Designing a minibinder for PTS mannose transporter subunit IIAB

The target is PTS mannose transporter subunit IIAB from Leptotrichiaceae, possibly a single domain of it.

Target sequence: MKTENNINLGKVIKLNLIKSHTEAADKKDIITQLTDLLYREKCISEKESFINDVFLREEEGSTGLSQGIAIPHGKSKSVKKTSIAIATLKNQIFWEEPDEHVEVVILFAVQDKDVETTHILLLQQVAIMLADEEFIDSIKKSKTKNEIYSLFVNRKNFKED

Starting minibinder sequence: MDFEKQLREFVASVQDKKKIYKSKVNNSDSKIEHKLYKQDFQEDLLIIWLKFALKIPKYDKLKQKQLEIVYEEMRS

This is the structural model for those sequences.
Amino acid sequence: MKTENNINLGKVIKLNLIKSHTEAADKKDIITQLTDLLYREKCISEKESFINDVFLREEEGSTGLSQGIAIPHGKSKSVKKTSIAIATLKNQIFWEEPDEHVEVVILFAVQDKDVETTHILLLQQVAIMLADEEFIDSIKKSKTKNEIYSLFVNRKNFKED
Amino acid sequence: MDFEKQLREFVASVQDKKKIYKSKVNNSDSKIEHKLYKQDFQEDLLIIWLKFALKIPKYDKLKQKQLEIVYEEMRS
């Protein structure tokens, strides 16, 4: 695994892009809540077009994962700064495929027509972190957005034994 | 679940996305669009990999490594 170009997640994850112990009625509600955060932080310029893009991509392939995680993403001209918004939920909500109930939603907002490899490395780094069950468990046990932020941003590169 | 079956499903899922990617490239003369289509494919591959990696217990290092090897073969 390449480690020479570690991405600083602090550039794409901010405290104001995190909601902890929040409630959501369904998939659309939580995507809307996270889109509102992205809009308030000026990471996107248009809420409705971004939400529509996220759902369009979900129709091409659900981003629900085992262990209660979903990683939806929108790639849109309305994205001004590639960012990640994160929510942990008090309640589980249905995510169509793989017929999972989700309690952690990690929404990627990615600039359209970005051909740079940097955002691929960002996605790769996050995916590797999510492949760690202990990391997932720590997210679920987090009580505050500060704890969630620290898990993503202050995590040292792990040594593989 | 049978790990060999999991690997076959992983390969099939990636092949489906690769077919779409190749079709889009074949229907476009734009080098910019080709780069965007390749990026979309690589993102799809990462998501597919993660879905399958989470099905393998963390303590099963052999199976985790076997999935990684297949992933690296298919991304090229």

All structures and outcomes described here come from computation, and none has been measured in an experiment.

What happens when the binder's second helix receives W49V/L54F? Predicted affinity is lower. One replacement shrinks a hydrophobic side chain and the other enlarges one, but neither design can be placed reliably on the target, so contacts offer no explanation. The starting design remains the reference, the best so far.

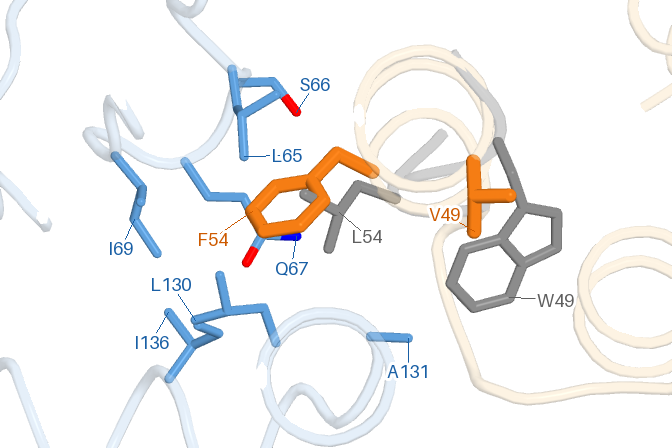
W49V/L54F near target Leu65, Ser66, Leu130 and Ala131, with old side chains in gray, new ones in orange and target residues in blue. Dashes in these pictures mark polar contacts in a single prediction; the text follows the consensus of the predictions, so the two can differ.

How does K58G, in the loop after the second helix, compare? It is expected to reduce affinity. Glycine removes a positive charge and loosens the backbone, but the binding mode is still uncertain and the cause unclear. Lys58 stays.

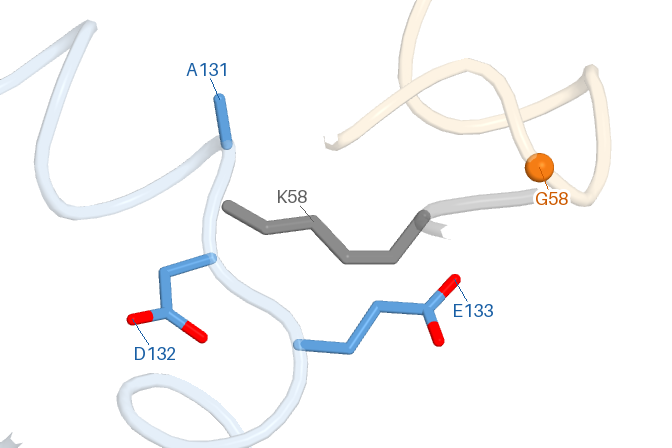
K58G with target Ala131, Asp132 and Glu133.

What does I32E do in the second helix? Predicted affinity is about the same. A hydrophobic side chain becomes acidic without settling where the binder sits, and the reference is unchanged.

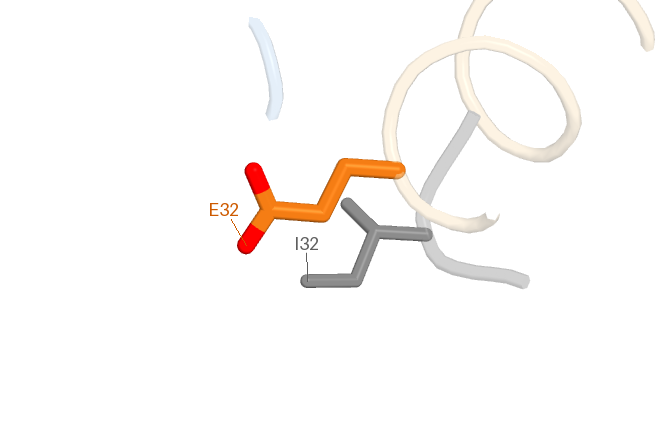
I32E, with no target residue close enough to show.

And L50Y, farther along that helix? This mutant has lower predicted affinity and is set aside. Tyrosine is bulkier and more polar than leucine, though without a dependable model of the complex neither property can be blamed.

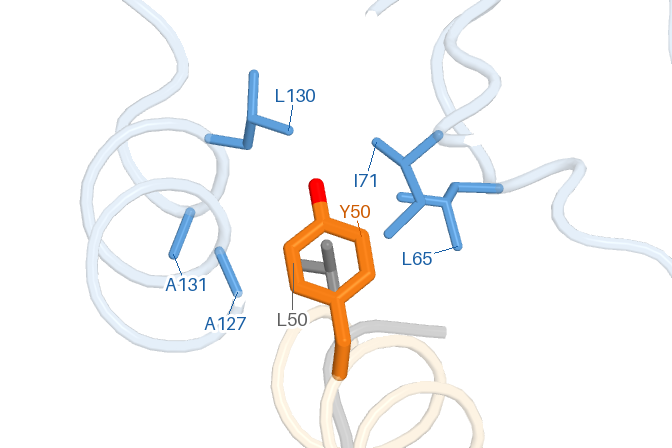
L50Y with target Leu65, Ile71, Ala127, Leu130 and Ala131.

What comes of K35F/R75K, in the second and third helices? Predicted affinity is higher, and the binder now takes up a defined position. Its Phe35 rests against target Thr117, while its Lys75 makes no lasting contact. A ring lying against the threonine's methyl group could help, but the replacements are not tested separately here. This mutant becomes the reference.

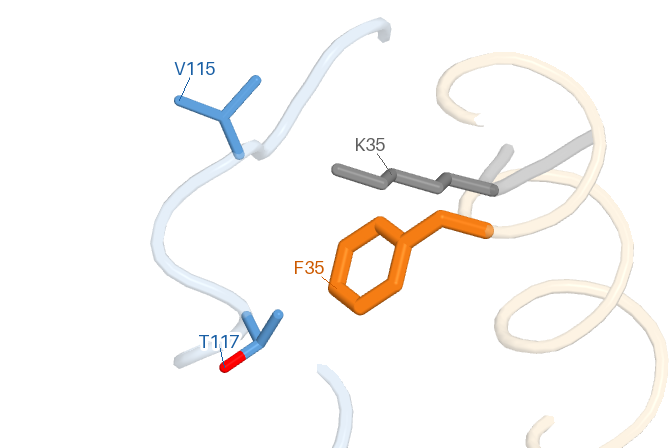
K35F with target Val115 and Thr117.

How does the second helix respond to Q39L/E43G? Predicted affinity is far lower. In the reference, binder Gln39 only grazes target Asp114, Thr117 and His119. Binder Glu43 does much more, forming salt bridges with target Arg57 and Lys75, hydrogen bonding to His119 and lying against Ile120 and Leu123. Glycine can do none of this and tends to destabilize helices, so it is the likelier reason the binder loses its defined position. Neither replacement is kept.

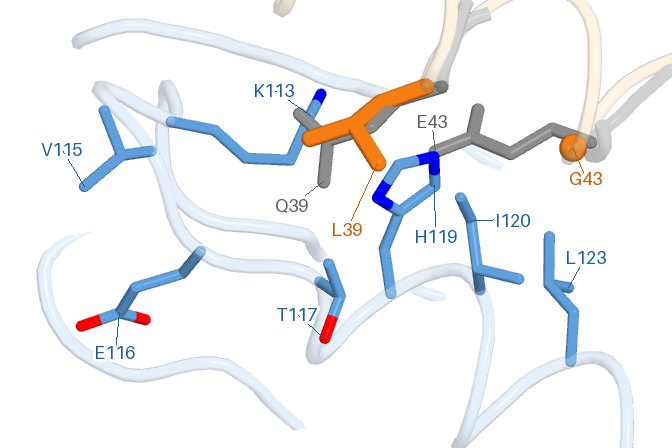
Q39L/E43G with target Thr117, His119, Ile120 and Leu123.

What about I56A/L67A, which shortens side chains in the loop and third helix? The pair is expected to enhance affinity and gives the new reference. Binder position 56 stays clear of the target, while Ala67 meets target Met1, which Leu67 did not. Meanwhile binder Leu50 and Leu54 leave target Ala131, and binder Lys17 loses a hydrogen bond to the backbone of target Glu60. These changes do not readily explain the gain.

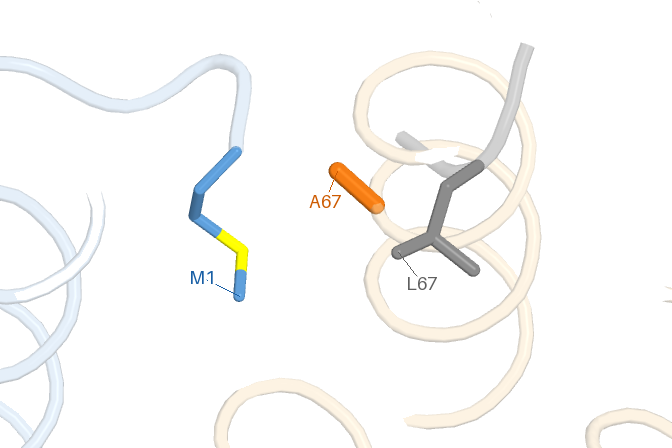
L67A beside target Met1, with the old binder overlaid on the new pose.

Where does L7F/D60E, in the first and third helices, lead? Predicted affinity falls sharply, and the complex can no longer be modelled with confidence. Neither binder Leu7 nor Asp60 had a persistent contact to lose, so the effect may be indirect, perhaps through the binder's fold. The reference holds.

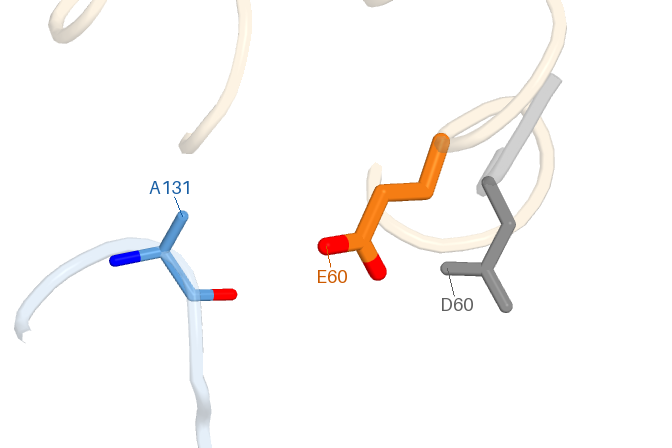
D60E with target Ala131.

What follows from A67L/Y71L in the third helix? Predicted affinity is much higher. The restored Leu67 lies against target Ile128 as well as Met1, and binder Leu71 brushes target Met1 and Gln124, where tyrosine had no stable contact. Binder Trp49 shifts from target Met1 to Ile128, while binder Gln39 and Lys63 gain hydrogen bonds to the backbone of target Glu116 and Ala131, respectively. Together the leucines seem to seat the binder better along the target helix carrying Ile128. Both are carried forward.

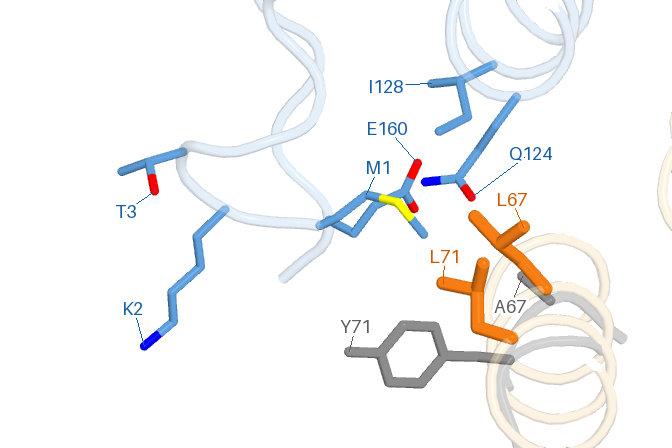
A67L/Y71L with target Met1, Gln124 and Ile128.

How does I47L/L71V, in the second and third helices, fare? It is expected to reduce affinity. Binder Ile47 lay against target His73, whereas Leu47 meets target Ile71. The shorter Val71 gives up leucine's light contacts, and binder Gln39 parts from target His119. Shape and reach appear to matter even among similar hydrophobic residues, although either replacement could be responsible. The reference stays.

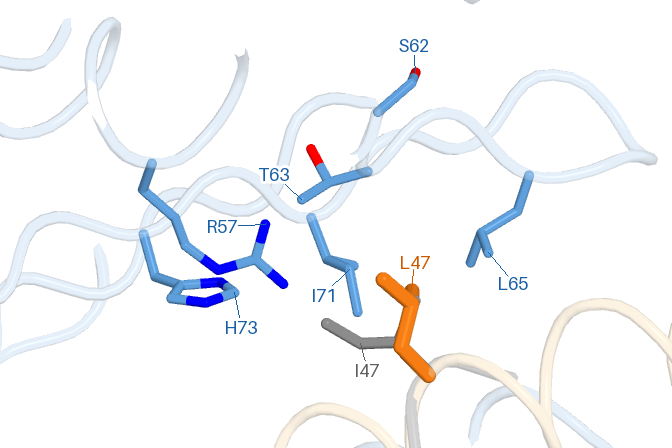
I47L with target Arg57, Leu65, Ile71 and His73.

What does D60E do on its own? Predicted affinity is higher, making this the reference. The longer binder Glu60 just reaches target Met1. Binder Trp49 also regains target Met1 and binder Lys58 meets target Glu133, though binder Gln39 loses its hydrogen bond to the target backbone. Glutamate suits helices better than aspartate, which may contribute. The result also points to L7F as the trouble in L7F/D60E, although the reference has changed since then.

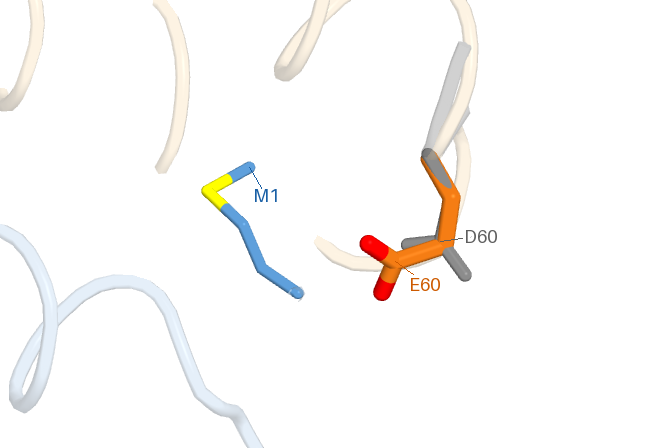
D60E with target Met1.

What is the effect of Y21F/K58G, in the first helix and the loop? Predicted affinity hardly moves, so neither is adopted. Binder position 21 stays off the target. Where Lys58 leaned on target Glu133, Gly58 hydrogen bonds to it through the backbone, but binder Glu60 now sits near that same negative charge. The new bond and the repulsion may offset each other.

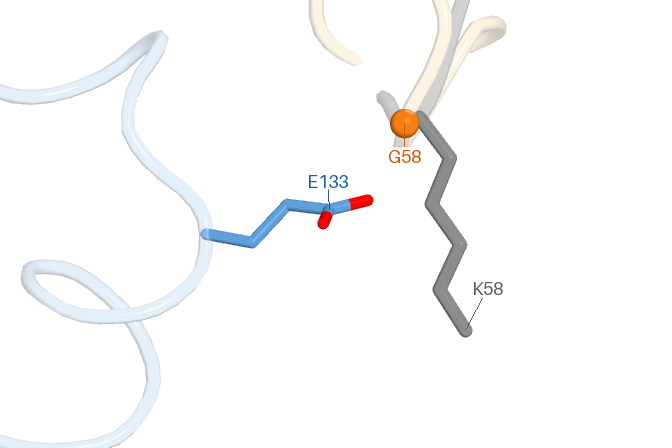
K58G with target Glu133.

And if K58G comes as part of I32E/L36E/K58G/E68D? This mutant is expected to enhance affinity and takes over as the reference. Binder Gly58 again forms a backbone hydrogen bond with target Glu133. In the second helix, binder Glu36 only skims target Lys75, as leucine did, though an acid may suit that positive neighbor better. Binder positions 32 and 68 make no steady contact before or after. No single replacement can be credited, particularly as earlier mutants with K58G brought no gain.

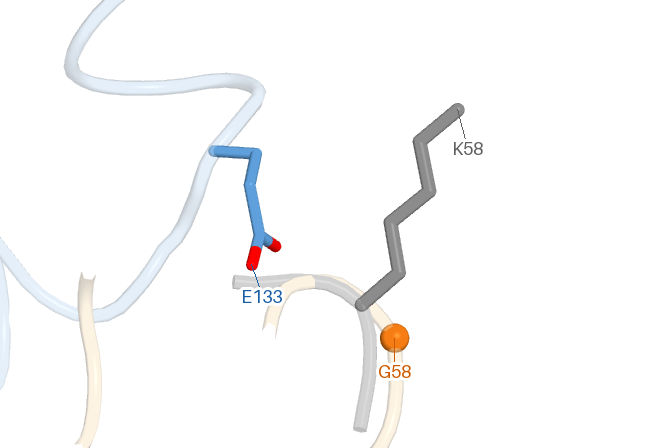
K58G, one replacement in this mutant, with target Glu133.

What do the loop replacements S28N/A56V bring? Predicted affinity is lower, and both are dropped. Binder position 28 is away from the target either way, and Val56 loses the faint contact of Ala56 with target Glu133. Since the earlier I56A mutant fared better, this loop may prefer a small side chain to a branched one, but position 56 is never changed alone.

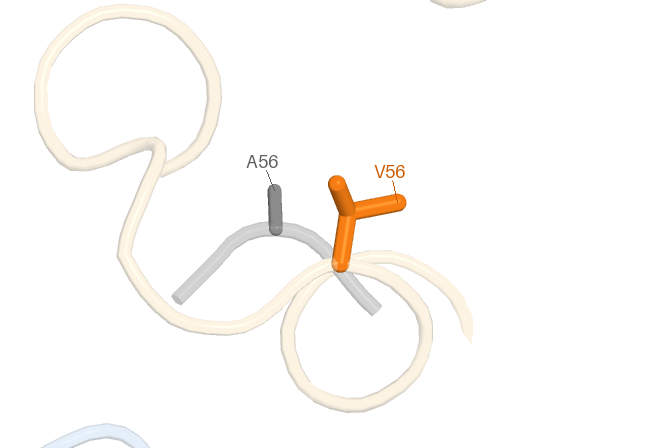
A56V, with no target residue near enough to draw.

How about N26K in the binder's first helix? Predicted affinity is essentially unchanged. Neither side chain engages the target, which plausibly explains why the added charge matters so little. The reference keeps Asn26.

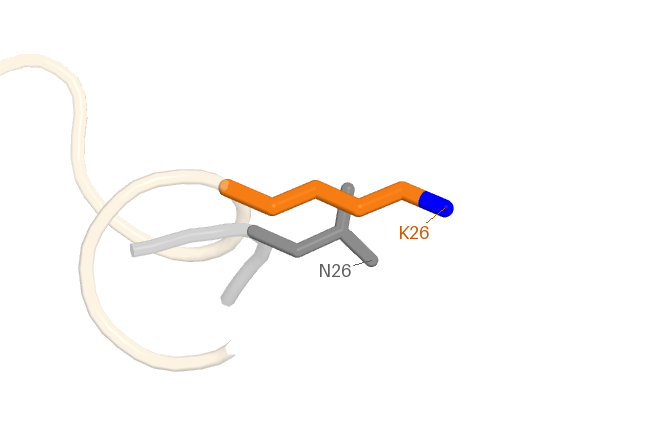
N26K, with no target residue in range to show.

What results from E43D/I47L/L54A/L71K, across the second and third helices? It is expected to reduce affinity greatly. Binder Asp43 keeps the salt bridge to target Arg57 and hydrogen bonds to His73, but loses Leu123. Binder Leu47 settles against target Thr63 and Ile71, replacing isoleucine's light contacts. Binder Ala54 gives up leucine's packing against target Leu65 and Ser66, and its backbone hydrogen bond moves from Gln67 to Ser66. Binder Lys71 still meets target Gln124. Elsewhere, binder Leu46 gains target Ile120 while binder Leu50 loses Ala131. Weaker hydrophobic packing is a plausible cause, though no one replacement is isolated. The reference stands.

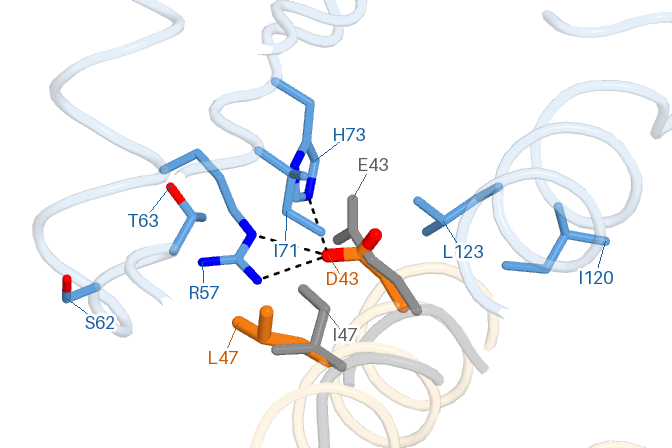
E43D/I47L with target Arg57, Thr63, Ile71, His73 and Leu123.

What happens with Q15E/F35K, which returns position 35 to lysine? Predicted affinity stays about level, and the reference is retained. Binder position 15, in the first helix, remains out of contact, while Lys35 loses the phenylalanine's contact with target Thr117. That contact therefore looks dispensable in this design, unless Q15E compensates for it.

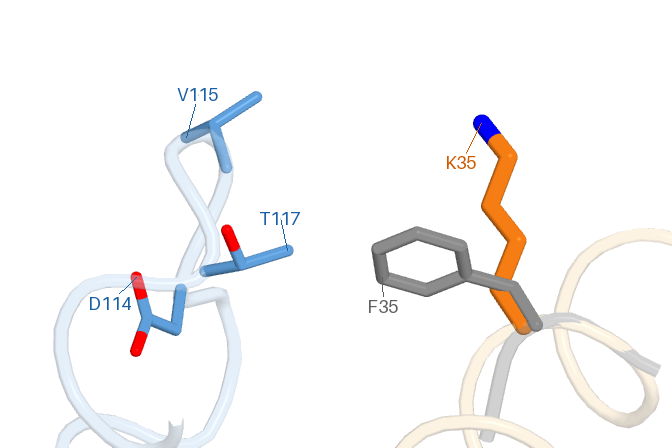
F35K with target Asp114, Val115 and Thr117.

How does I47Q/K55Q in the second helix turn out? Predicted affinity drops steeply, and the binder's placement becomes uncertain. Binder Ile47 had only light contacts with target Arg57, Ile71 and His73, and binder Lys55 with target Ser66. A polar glutamine may sit poorly near target Ile71, but such modest contacts do not fully explain so large a loss. Neither replacement is kept.

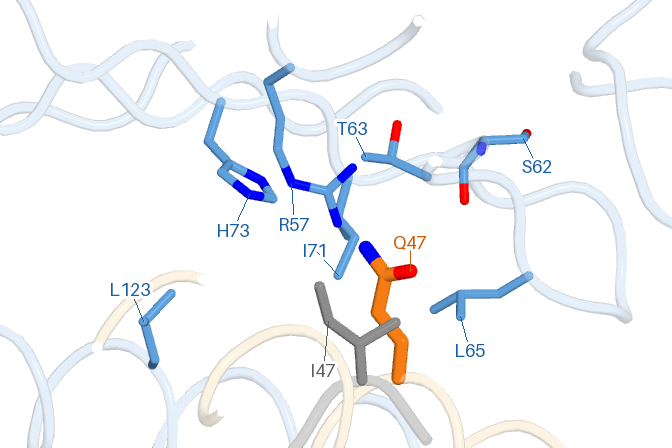
I47Q with target Arg57, Leu65, Ile71 and His73.

What does Q64H/L71V do in the third helix? This mutant has far lower predicted affinity and is discarded. Binder His64 loses glutamine's glancing contacts with target Met1 and Lys2, and binder Val71 meets target Met1 instead of Gln124. Binder Leu50 also leaves target Ala131, and binder Leu67 leaves target Ile128. Both mutants containing Val71 fare worse, suggesting that it fits less well than leucine, though each carries another replacement.

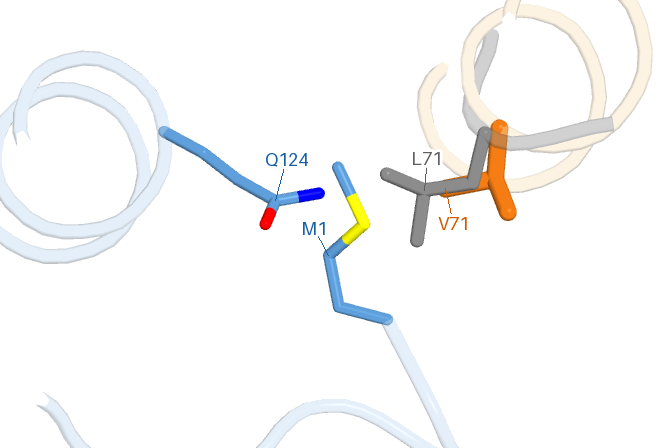
L71V with target Met1 and Gln124.

The best design overall is the reference established by I32E/L36E/K58G/E68D. It differs from the start by I32E/K35F/L36E/I56A/K58G/D60E/E68D/Y71L/R75K, has a confidently modelled interface and has far higher predicted affinity.

Final minibinder sequence: MDFEKQLREFVASVQDKKKIYKSKVNNSDSKEEHFEYKQDFQEDLLIIWLKFALKAPGYEKLKQKQLDIVLEEMKS

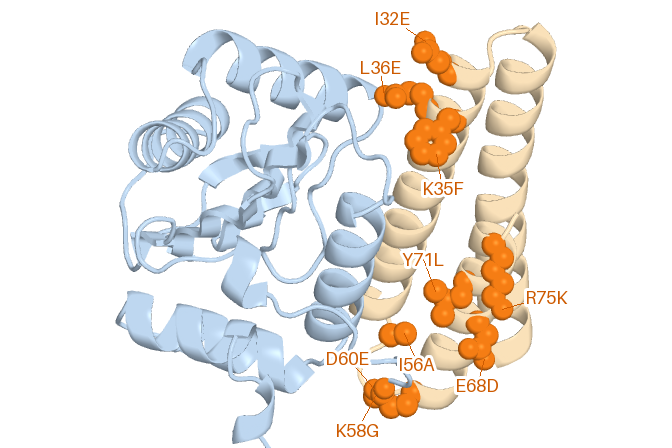
The whole final complex, with the target in pale blue, the binder in pale orange and side chains that differ from the start as orange spheres.

What, then, does this target want from a binder? The predictions favor hydrophobic side chains along the target helix running from Ile120 to Ala131. Binder Leu46 covers target Leu123 and Gln124, binder Trp49 covers target Met1, Ala127, Ile128 and Ala131, and binder Leu50 spans target Leu65, Ala127, Leu130 and Ala131. Binder Leu54 extends this surface to the target loop at Leu65 and Ser66. From the third helix, binder Leu67 and Leu71 meet target Ile128 and Gln124, respectively.

Around this core, the predictions favor matched polar groups. Binder Glu43 and Asp44 supply negative charge for target Arg57, and binder Gln39 hydrogen bonds to target Lys75 and the backbone of Asp114. Binder Lys51 and Lys63 bond to the backbone of target Ser62 and Ala131, respectively. Target Glu133 takes a salt bridge from binder Lys63 and a backbone hydrogen bond from binder Gly58. Several of these residues are never varied, so their roles rest on the modelled structure alone.

The predictions argue against tyrosine at binder position 50 and, less directly because they come in combinations, against shortening Glu43, Trp49, Leu54 or Leu71, replacing Ile47, or enlarging Leu7 or Ala56. They are more tolerant at binder positions 26 and 32, which make no steady contact with the target, and apparently at position 35.